User: The target is the small ribosomal subunit protein uS10 from Desulfovibrio: MTTVSSDRIRIKLKAYDYRILDKAVAEIVDTARNTGAGVAGPIPLPTNIHKYTIQRSVHVDKKSREQFEMRIHKRLMDILEPTQQTVDALGKLSLPAGVDVEIKL

The starting binder is a nanobody: QVQLQESGGGLVQAGDSLRLSCAASGRVGRILVMGWFRQAPGKEREFVAASSSTTSYRDSVKGRFTISRNNAKNTVYLQMNSLKPEDTAVYYCVALSLNPSPSGSTNILEAYWGQGTQVTVSS

A model of the two together, with the target as the first chain:
């Protein structure tokens, strides 16, 4: 519940692998700070957990079933007082293909 | 390759309104942020407004400027009301997009700038 009162660009990132997510977030944070912009966050958002079961054989057997879970990890961050240099530096970053950026309405 | 084209600038008097438009064309990919910066002569380009998951405004324009976006046309608008002489600047459209690398192993953040449109506010 933050009051919007200053220059900012708000970014949501998500990934199934929290290690690549946090690495990507750190790159964005470092890039913004190196250009003189501030950063709020990153903060974790609620993780989405999707569970599903795969039956490995035609025989229904509890030992032959595997349950998998997929977690969607999310981070929220703001880039404060962004400059032209900040935008240009961000526009040079490569993120792992498993990291996505989300716009929420 | 994305091209941004601004329009809507002009010469107006203090208190007047203008509406700027910026259309993205080419391989637009997935545009995450569209927004506006401005640059007065002899000054650094400064943030004005951005449309992403929320809208954000420079404090000096808050309440006077409104950013809006038509995603179907990849177009962003800046409605500028109650214009003041200090709003005089070249207004640049900016977009930040996320596109797959050629190999598909990464996604690349890319920044694009328009050529700018002049807004002049006389007293």
């Amino acid at each position: 519940m933050t009051t919007v009162s200053s220059d900012r660009i708000r970014i949501k990132l998500k990934a199934y692998d929290y290690r690549i997510l946090d690495k990507a977030v750190a790159e964005i944070v470092d890039t913004a700070r190196n250009t003189g912009a501030g950063v709020a966050g990153p903060i974790p958002l609620p993780t989405n957990i999707h569970k599903y079961t795969i039956q490995r054989s035609v025989h229904v057997d509890k030992k032959s079933r595997e349950q998998f879970e997929m977690r969607i990890h999310k981070r929220l961050m703001d880039i404060l007082e962004p400059t032209q240099q900040t935008v240009d530096a961000l526009g040079k970053l490569s993120l792992p293909a498993g990291v996505d950026v989300e716009i929420k309405l | 390759q994305v091209q941004l084209q601004e329009s809507g600038g002009g010469l107006v008097q203090a208190g007047d309104s203008l509406r700027l438009s910026c259309a993205a064309s080419g391989r637009v990919g997935r545009i995450l942020v569209m927004g506006w910066f401005r640059q007065a002569p002899g000054k650094e380009r400064e943030f004005v407004a951005a449309s992403s998951s929320t809208t954000s405004y420079r404090d000096s324009v808050k309440g006077r400027f409104t950013i809006s976006r038509n995603n179907a046309k990849n177009t962003v608008y800046l409605q500028m009301n109650s214009l003041k002489p200090e709003d005089t600047a070249v207004y640049y459209c900016v977009a930040l997009s996320l596109n797959p690398s050629p190999s598909g192993s990464t996604n690349i953040l890319e920044a694009y700038w328009g050529q700018g449109t002049q807004v002049t506010v006389s007293s």

How does it sit on the target?

Model: All structures here are predictions, and computation also decides whether an edit strengthens, weakens or maintains binding. Numbering is sequential along each chain, not by an antibody scheme.

CDR3 runs along the target's Leu93 to Ala97, forming backbone hydrogen bonds through Ser105, Asn107 and Leu109. In CDR1, Arg30 makes a salt bridge with target Asp100, and Leu32 rests on target Val101. Framework residues Phe37, Arg45 and Trp113 meet the target around its helical Gln84, Val87 and Asp88, while CDR2 lies near the target's N-terminus.

User: Each edit is made in the nanobody and compared with the best design so far, the parent. What does leucine 98 to tyrosine do?

Model: Leu98, in CDR3, packs against target Val101. The edit is expected to enhance affinity, and this mutant becomes the parent. Tyr98 keeps that contact, reaches target Leu95 and Asp100, and hydrogen-bonds to the Val99 backbone. The ring probably covers more nonpolar surface while its hydroxyl finds a polar partner.

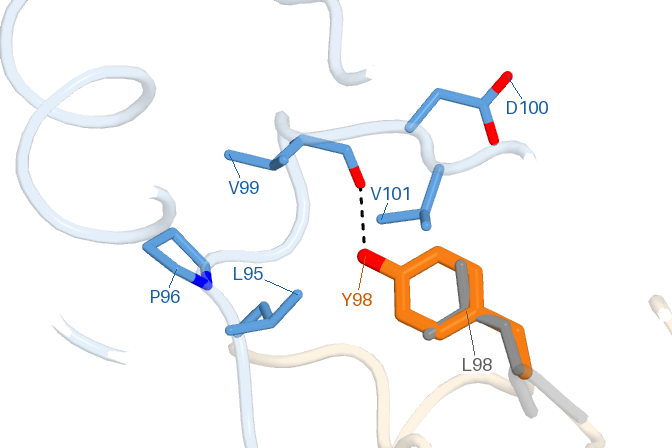
Leucine 98 to tyrosine near target Leu95 and Val99 to Val101, with the old side chain gray, the new one orange and target residues blue. Throughout, dashed lines are the polar contacts of just the one model drawn; the text goes by what most predictions agree on, which may be fewer bonds.

User: What about alanine 50 to tyrosine with tyrosine 98 to tryptophan?

Model: Ala50, in CDR2, grazes target Leu105, and Tyr98 holds the contacts just described. The mutant scores far below the parent and has no reliable pose. Both edits add bulk, and tryptophan lacks the hydroxyl, but either could be responsible.

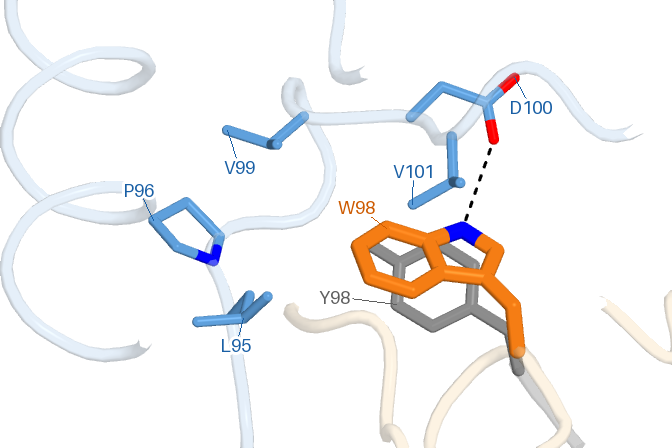
Tyrosine 98 to tryptophan near target Leu95 and Val99 to Val101.

User: And serine 53 to tryptophan with isoleucine 108 to asparagine?

Model: Ser53, in CDR2, has no lasting target contact, and Ile108, in CDR3, only brushes target Leu93 and Ser94. The modelled interface improves, so both edits carry forward. Trp53 lies across the target's Arg10, Lys12 and Glu102 to Lys104, whose long side chains can cradle an aromatic ring. Asn108 hydrogen-bonds to target Ser94. Elsewhere, binder Arg45 loses its hydrogen bond to Gln84, and binder Asp59 no longer sits near the like-charged target Asp7. Neither edit can take sole credit.

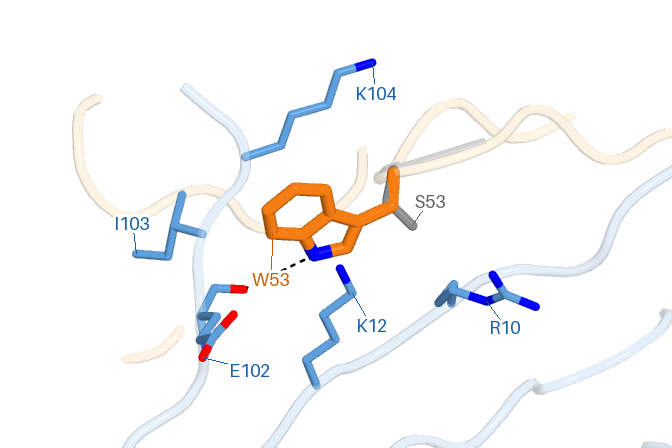
Serine 53 to tryptophan by target Arg10, Lys12 and Glu102 to Lys104, with the old binder overlaid on the new pose.

User: How does leucine 32 to tyrosine fare?

Model: Leu32 sits against target Val101 and Ile103. Predicted binding is sharply reduced, and the mutant cannot be placed with confidence. This greasy patch may have no room for a longer, rigid ring with a polar tip.

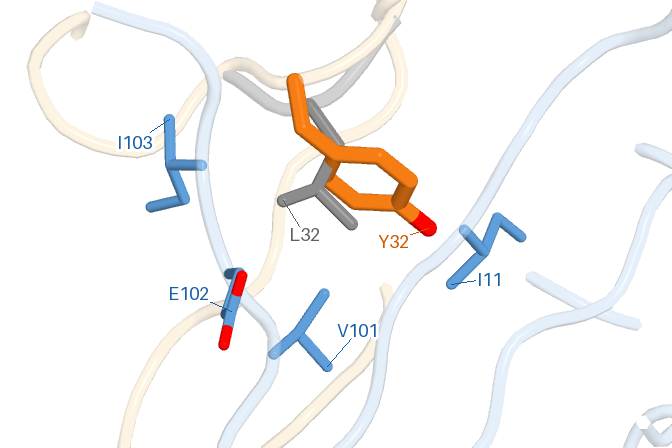
Leucine 32 to tyrosine, overlaid on the parent's pose, near target Ile11 and Val101 to Ile103.

User: What happens with glycine 104 to histidine?

Model: Gly104, in CDR3, makes only glancing contact with target Ala97. The modelled interface deteriorates badly. His104 has the same faint contact, so contacts do not explain the loss. The loop may need a backbone shape that glycine adopts more easily.

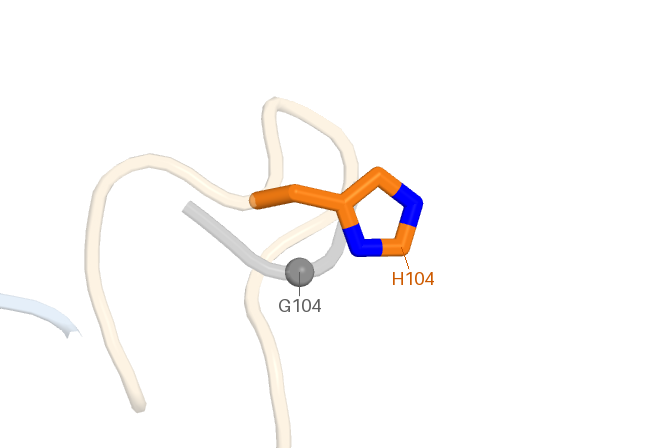
Glycine 104 to histidine, with no target residue close enough to draw.

User: Consider isoleucine 31 to threonine with leucine 109 to tyrosine.

Model: Ile31, in CDR1, makes no consistent target contact, while Leu109 packs on target Leu93 and pairs with its backbone. The pair is expected to reduce affinity greatly, and no dependable pose emerges. Tyrosine could crowd the backbone pairing, although an effect of Thr31 on CDR1 is also possible.

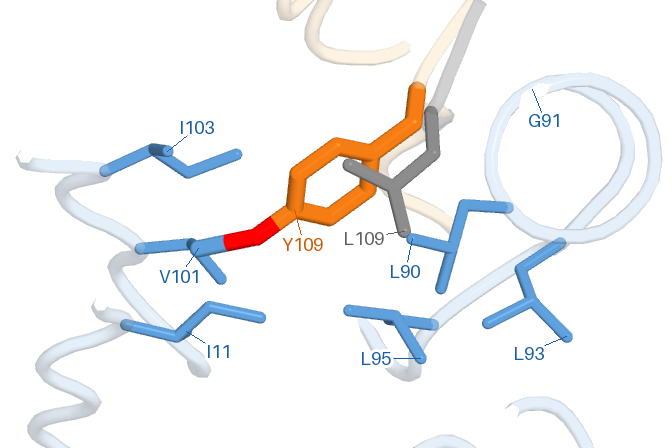
Leucine 109 to tyrosine near target Leu90, Leu93, Leu95 and Ile103.

User: What of arginine 30 to tyrosine with serine 105 to aspartate?

Model: In this parent Arg30 only skims target Asp100, and Ser105 shares a backbone hydrogen bond with target Ala97. The mutant scores far below the parent, with its placement uncertain. Together the edits make the binder more negative near an acidic stretch of the target, a plausible but unproven cause.

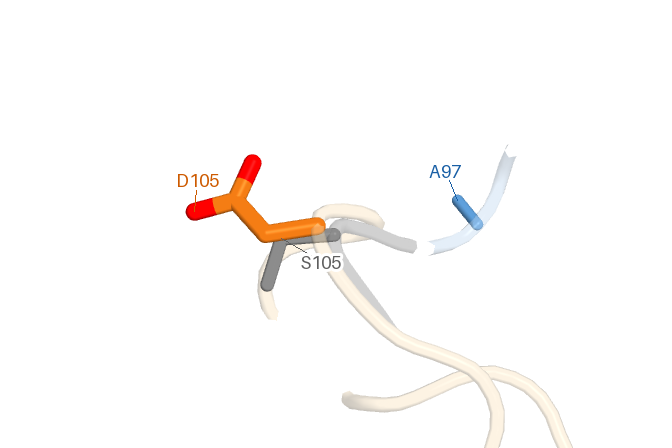
Serine 105 to aspartate beside target Ala97.

User: And serine 52 to phenylalanine?

Model: Ser52, in CDR2, lightly touches target Lys104. Predicted binding is much reduced. Phe52 finds no stable partner, and restoring the hydrogen bond from binder Arg45 to target Gln84 does not compensate. The ring may disturb how CDR2 meets the target strand.

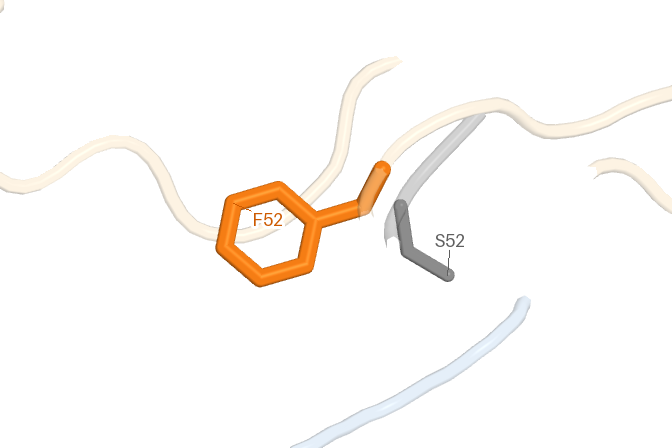
Serine 52 to phenylalanine, with the old binder overlaid on the new pose and no target residue close enough to draw.

User: How about threonine 54 to serine with leucine 96 to phenylalanine?

Model: Neither Thr54 in CDR2 nor Leu96 in CDR3 touches the target consistently. The mutant scores above the parent and replaces it. Ser54 hydrogen-bonds to target Lys104, and Phe96 packs against target Val87, Leu90 and Ile103. Binder Val33 now reaches Ile103 too. The ring plausibly fills a nonpolar gap between helix and strand, though the gain belongs to the pair.

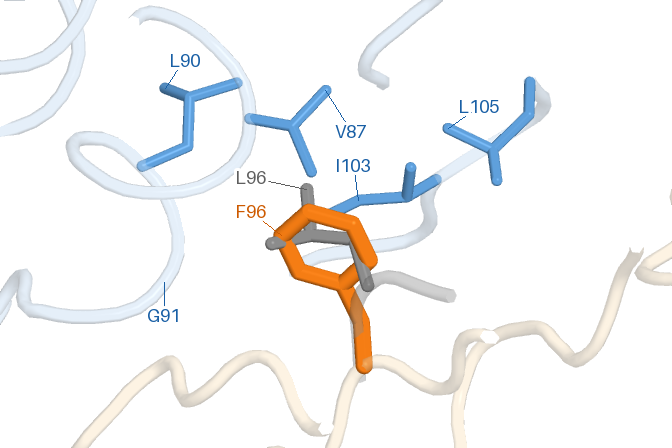
Leucine 96 to phenylalanine near target Val87, Leu90 and Ile103.

User: What does serine 105 to lysine do?

Model: Ser105 is bonded to target Ala97 through its backbone. Predicted binding is essentially unchanged, so the parent stays. Lys105 keeps the bond, as one might expect of a contact that needs no side-chain atoms.

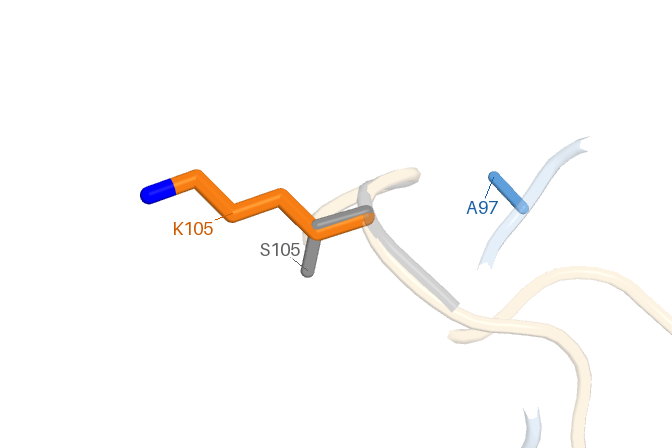
Serine 105 to lysine beside target Ala97.

User: And glutamate 110 to phenylalanine?

Model: Glu110, in CDR3, just brushes target Gly91. The modelled interface is about as good as before, and the edit is not kept. Phe110 leans on target Lys92, but that contact may be too exposed to add much.

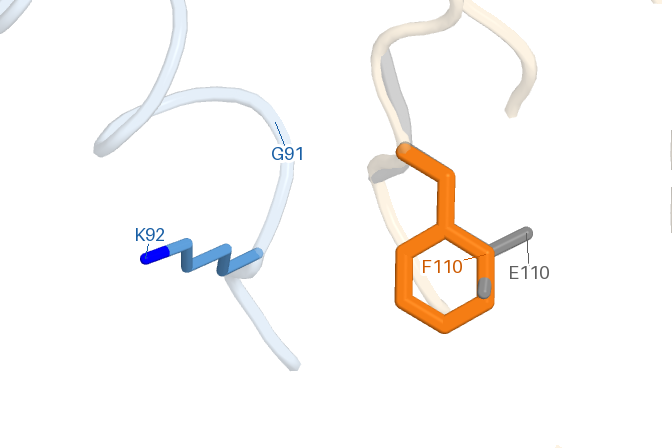
Glutamate 110 to phenylalanine near target Gly91 and Lys92.

User: What about tyrosine 57 to phenylalanine with leucine 109 to isoleucine?

Model: Tyr57, in CDR2, has no regular target contact. Leu109 now packs on target Leu90 and Ile103 and pairs with the backbone of Lys92 and Leu93. The mutant scores level with the parent, which is retained. Phe57 stays uninvolved, while Ile109 preserves the pairing and shifts its packing to target Leu93 and Leu95. A similarly sized aliphatic residue seems to serve equally well.

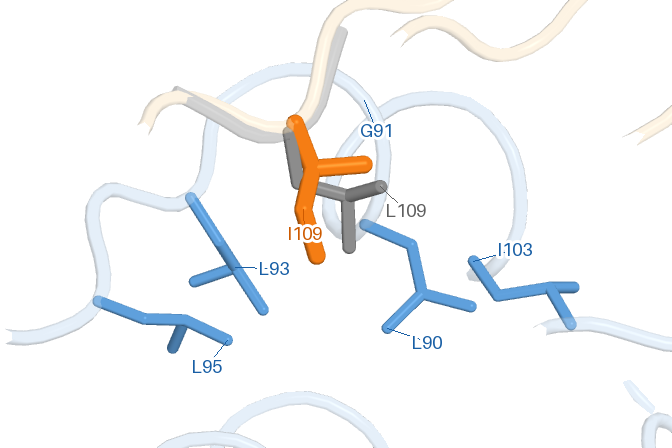
Leucine 109 to isoleucine near target Leu90, Leu93, Leu95 and Ile103.

User: How does serine 52 to lysine compare?

Model: In the current parent, Ser52 hydrogen-bonds to the backbone of target Ile103. The edit is expected to reduce affinity. Lys52 makes no lasting contact, and neighboring Trp53 loses its packing on target Arg10 and Ile103. Together with the phenylalanine result, this suggests the position needs a small side chain.

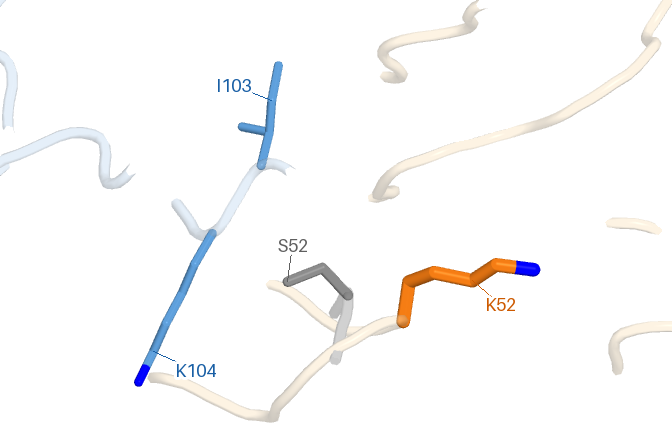
Serine 52 to lysine near target Ile103 and Lys104.

User: Take alanine 50 to phenylalanine with serine 54 to aspartate.

Model: Ala50 now packs against target Leu105, and Ser54 hydrogen-bonds to target Lys104. The modelled interface deteriorates markedly. Phe50 reaches target Ile9 as well as Leu105, but Asp54 loses the Lys104 bond despite its complementary charge. Binder Val33 and Phe47 leave Leu105, and Trp53 leaves target Arg10. New contacts form through binder Phe37, Phe47 and Ser56, suggesting a shifted fit that either edit might cause.

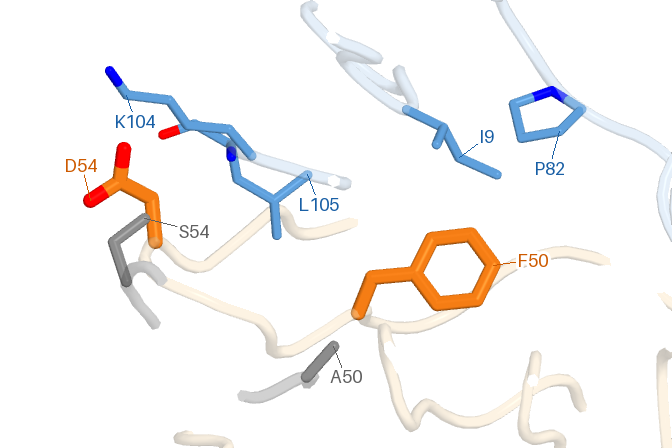
Alanine 50 to phenylalanine and serine 54 to aspartate near target Ile9, Pro82, Lys104 and Leu105.

User: And tyrosine 57 to phenylalanine on its own?

Model: Tyr57 does not engage the target. Predicted binding is about the same, and the parent stands. Phe57 makes no lasting contact either, so the hydroxyl appears dispensable.

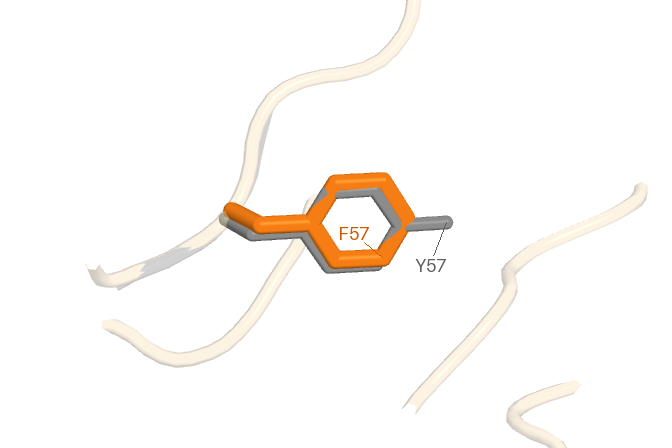
Tyrosine 57 to phenylalanine, with no target residue close enough to draw.

User: What about alanine 50 to asparagine with tyrosine 57 to tryptophan?

Model: Ala50 rests on target Leu105, and Tyr57 has no target partner. The mutant scores roughly even with the parent and is not adopted. Asn50 only grazes Leu105, and Trp57 remains unengaged. Binder Ser52 loses its bond to Ile103, and Trp53 its packing on Lys12 and Glu102. Framework Phe37 and Phe47 gain contacts with target Thr83, Val87 and Asp7, perhaps offsetting those losses.

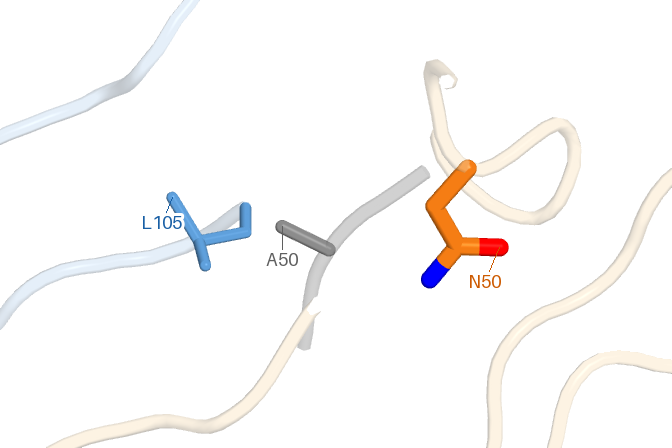
Alanine 50 to asparagine beside target Leu105, with the old binder overlaid on the new pose.

User: How does serine 54 to proline with threonine 106 to valine fare?

Model: Ser54 bonds to target Lys104, and Thr106, in CDR3, packs on target Ser94 and Leu95. Predicted binding is strongly reduced. Val106 keeps that packing, but Pro54 has no lasting contact. Binder Ser52 loses its bond to Ile103, and Trp53 slips off Arg10 and Lys12, although Phe37 gains target Val87. The losses cluster in CDR2, suggesting that proline distorts the loop, but the edit is not tested alone.

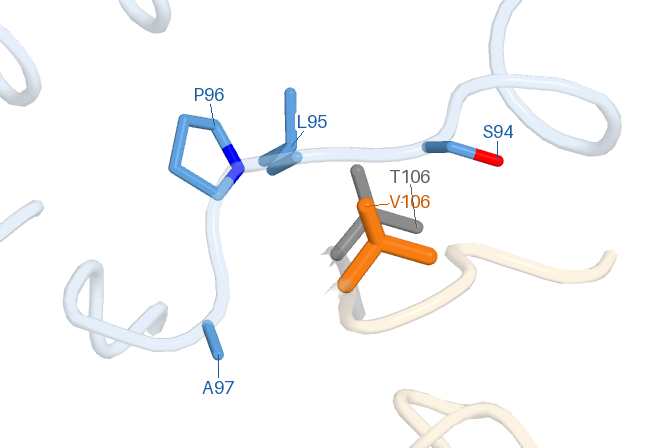
Threonine 106 to valine near target Ser94 to Ala97.

User: And phenylalanine 96 to tryptophan with tyrosine 98 to histidine?

Model: Phe96 packs on target Val87, Leu90 and Ile103, while Tyr98 covers target Leu95 and Val101 and bonds to the Val99 backbone. The mutant scores far below the parent and yields no trustworthy pose. Tryptophan may overfill one site, or histidine may fall short at the other.

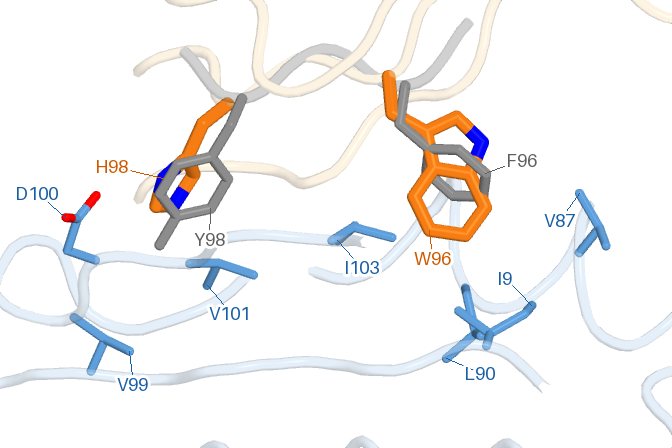
Phenylalanine 96 to tryptophan and tyrosine 98 to histidine near target Val87, Leu90 and Val99 to Val101.

User: Which design comes out best?

Model: The one carrying Trp53, Ser54, Phe96, Tyr98 and Asn108. It scores far above the starting design, and its interface is predicted with confidence.

Its sequence is: QVQLQESGGGLVQAGDSLRLSCAASGRVGRILVMGWFRQAPGKEREFVAASSWSTSYRDSVKGRFTISRNNAKNTVYLQMNSLKPEDTAVYYCVAFSYNPSPSGSTNNLEAYWGQGTQVTVSS

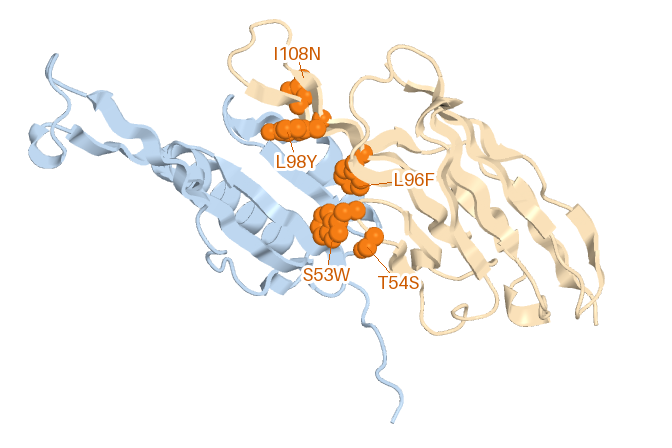
The final complex, with the target pale blue, the binder pale orange and side chains that differ from the start as orange spheres.

User: What does this target want from a binder?

Model: The predictions favor CDR3 backbone pairing along target Gly91 to Ala97, with well-fitted hydrophobic side chains on the adjoining nonpolar surface. That means leucine at binder position 32, phenylalanine at 96, leucine or isoleucine at 109, and tyrosine at 98, which also bonds to the target backbone.

In CDR2 they favor tryptophan at 53, lying across the target's strands, flanked by small hydrogen-bonding serines at 52 and 54. Binder Asn108 suits target Ser94, Arg30 complements target Asp100 and Glu102, and framework Arg45 and Trp113 hold the target helix. Binder positions 57, 105 and 110 tolerate some substitutions without gain.

The clearest things to avoid are large side chains at binder position 52, tyrosine at 32 and histidine in place of Gly104. Aromatic rings at 50, tyrosine at 109, aspartate or proline at 54, and replacements for Arg30, Phe96 or Tyr98 are also suspect, though that evidence comes only from paired edits.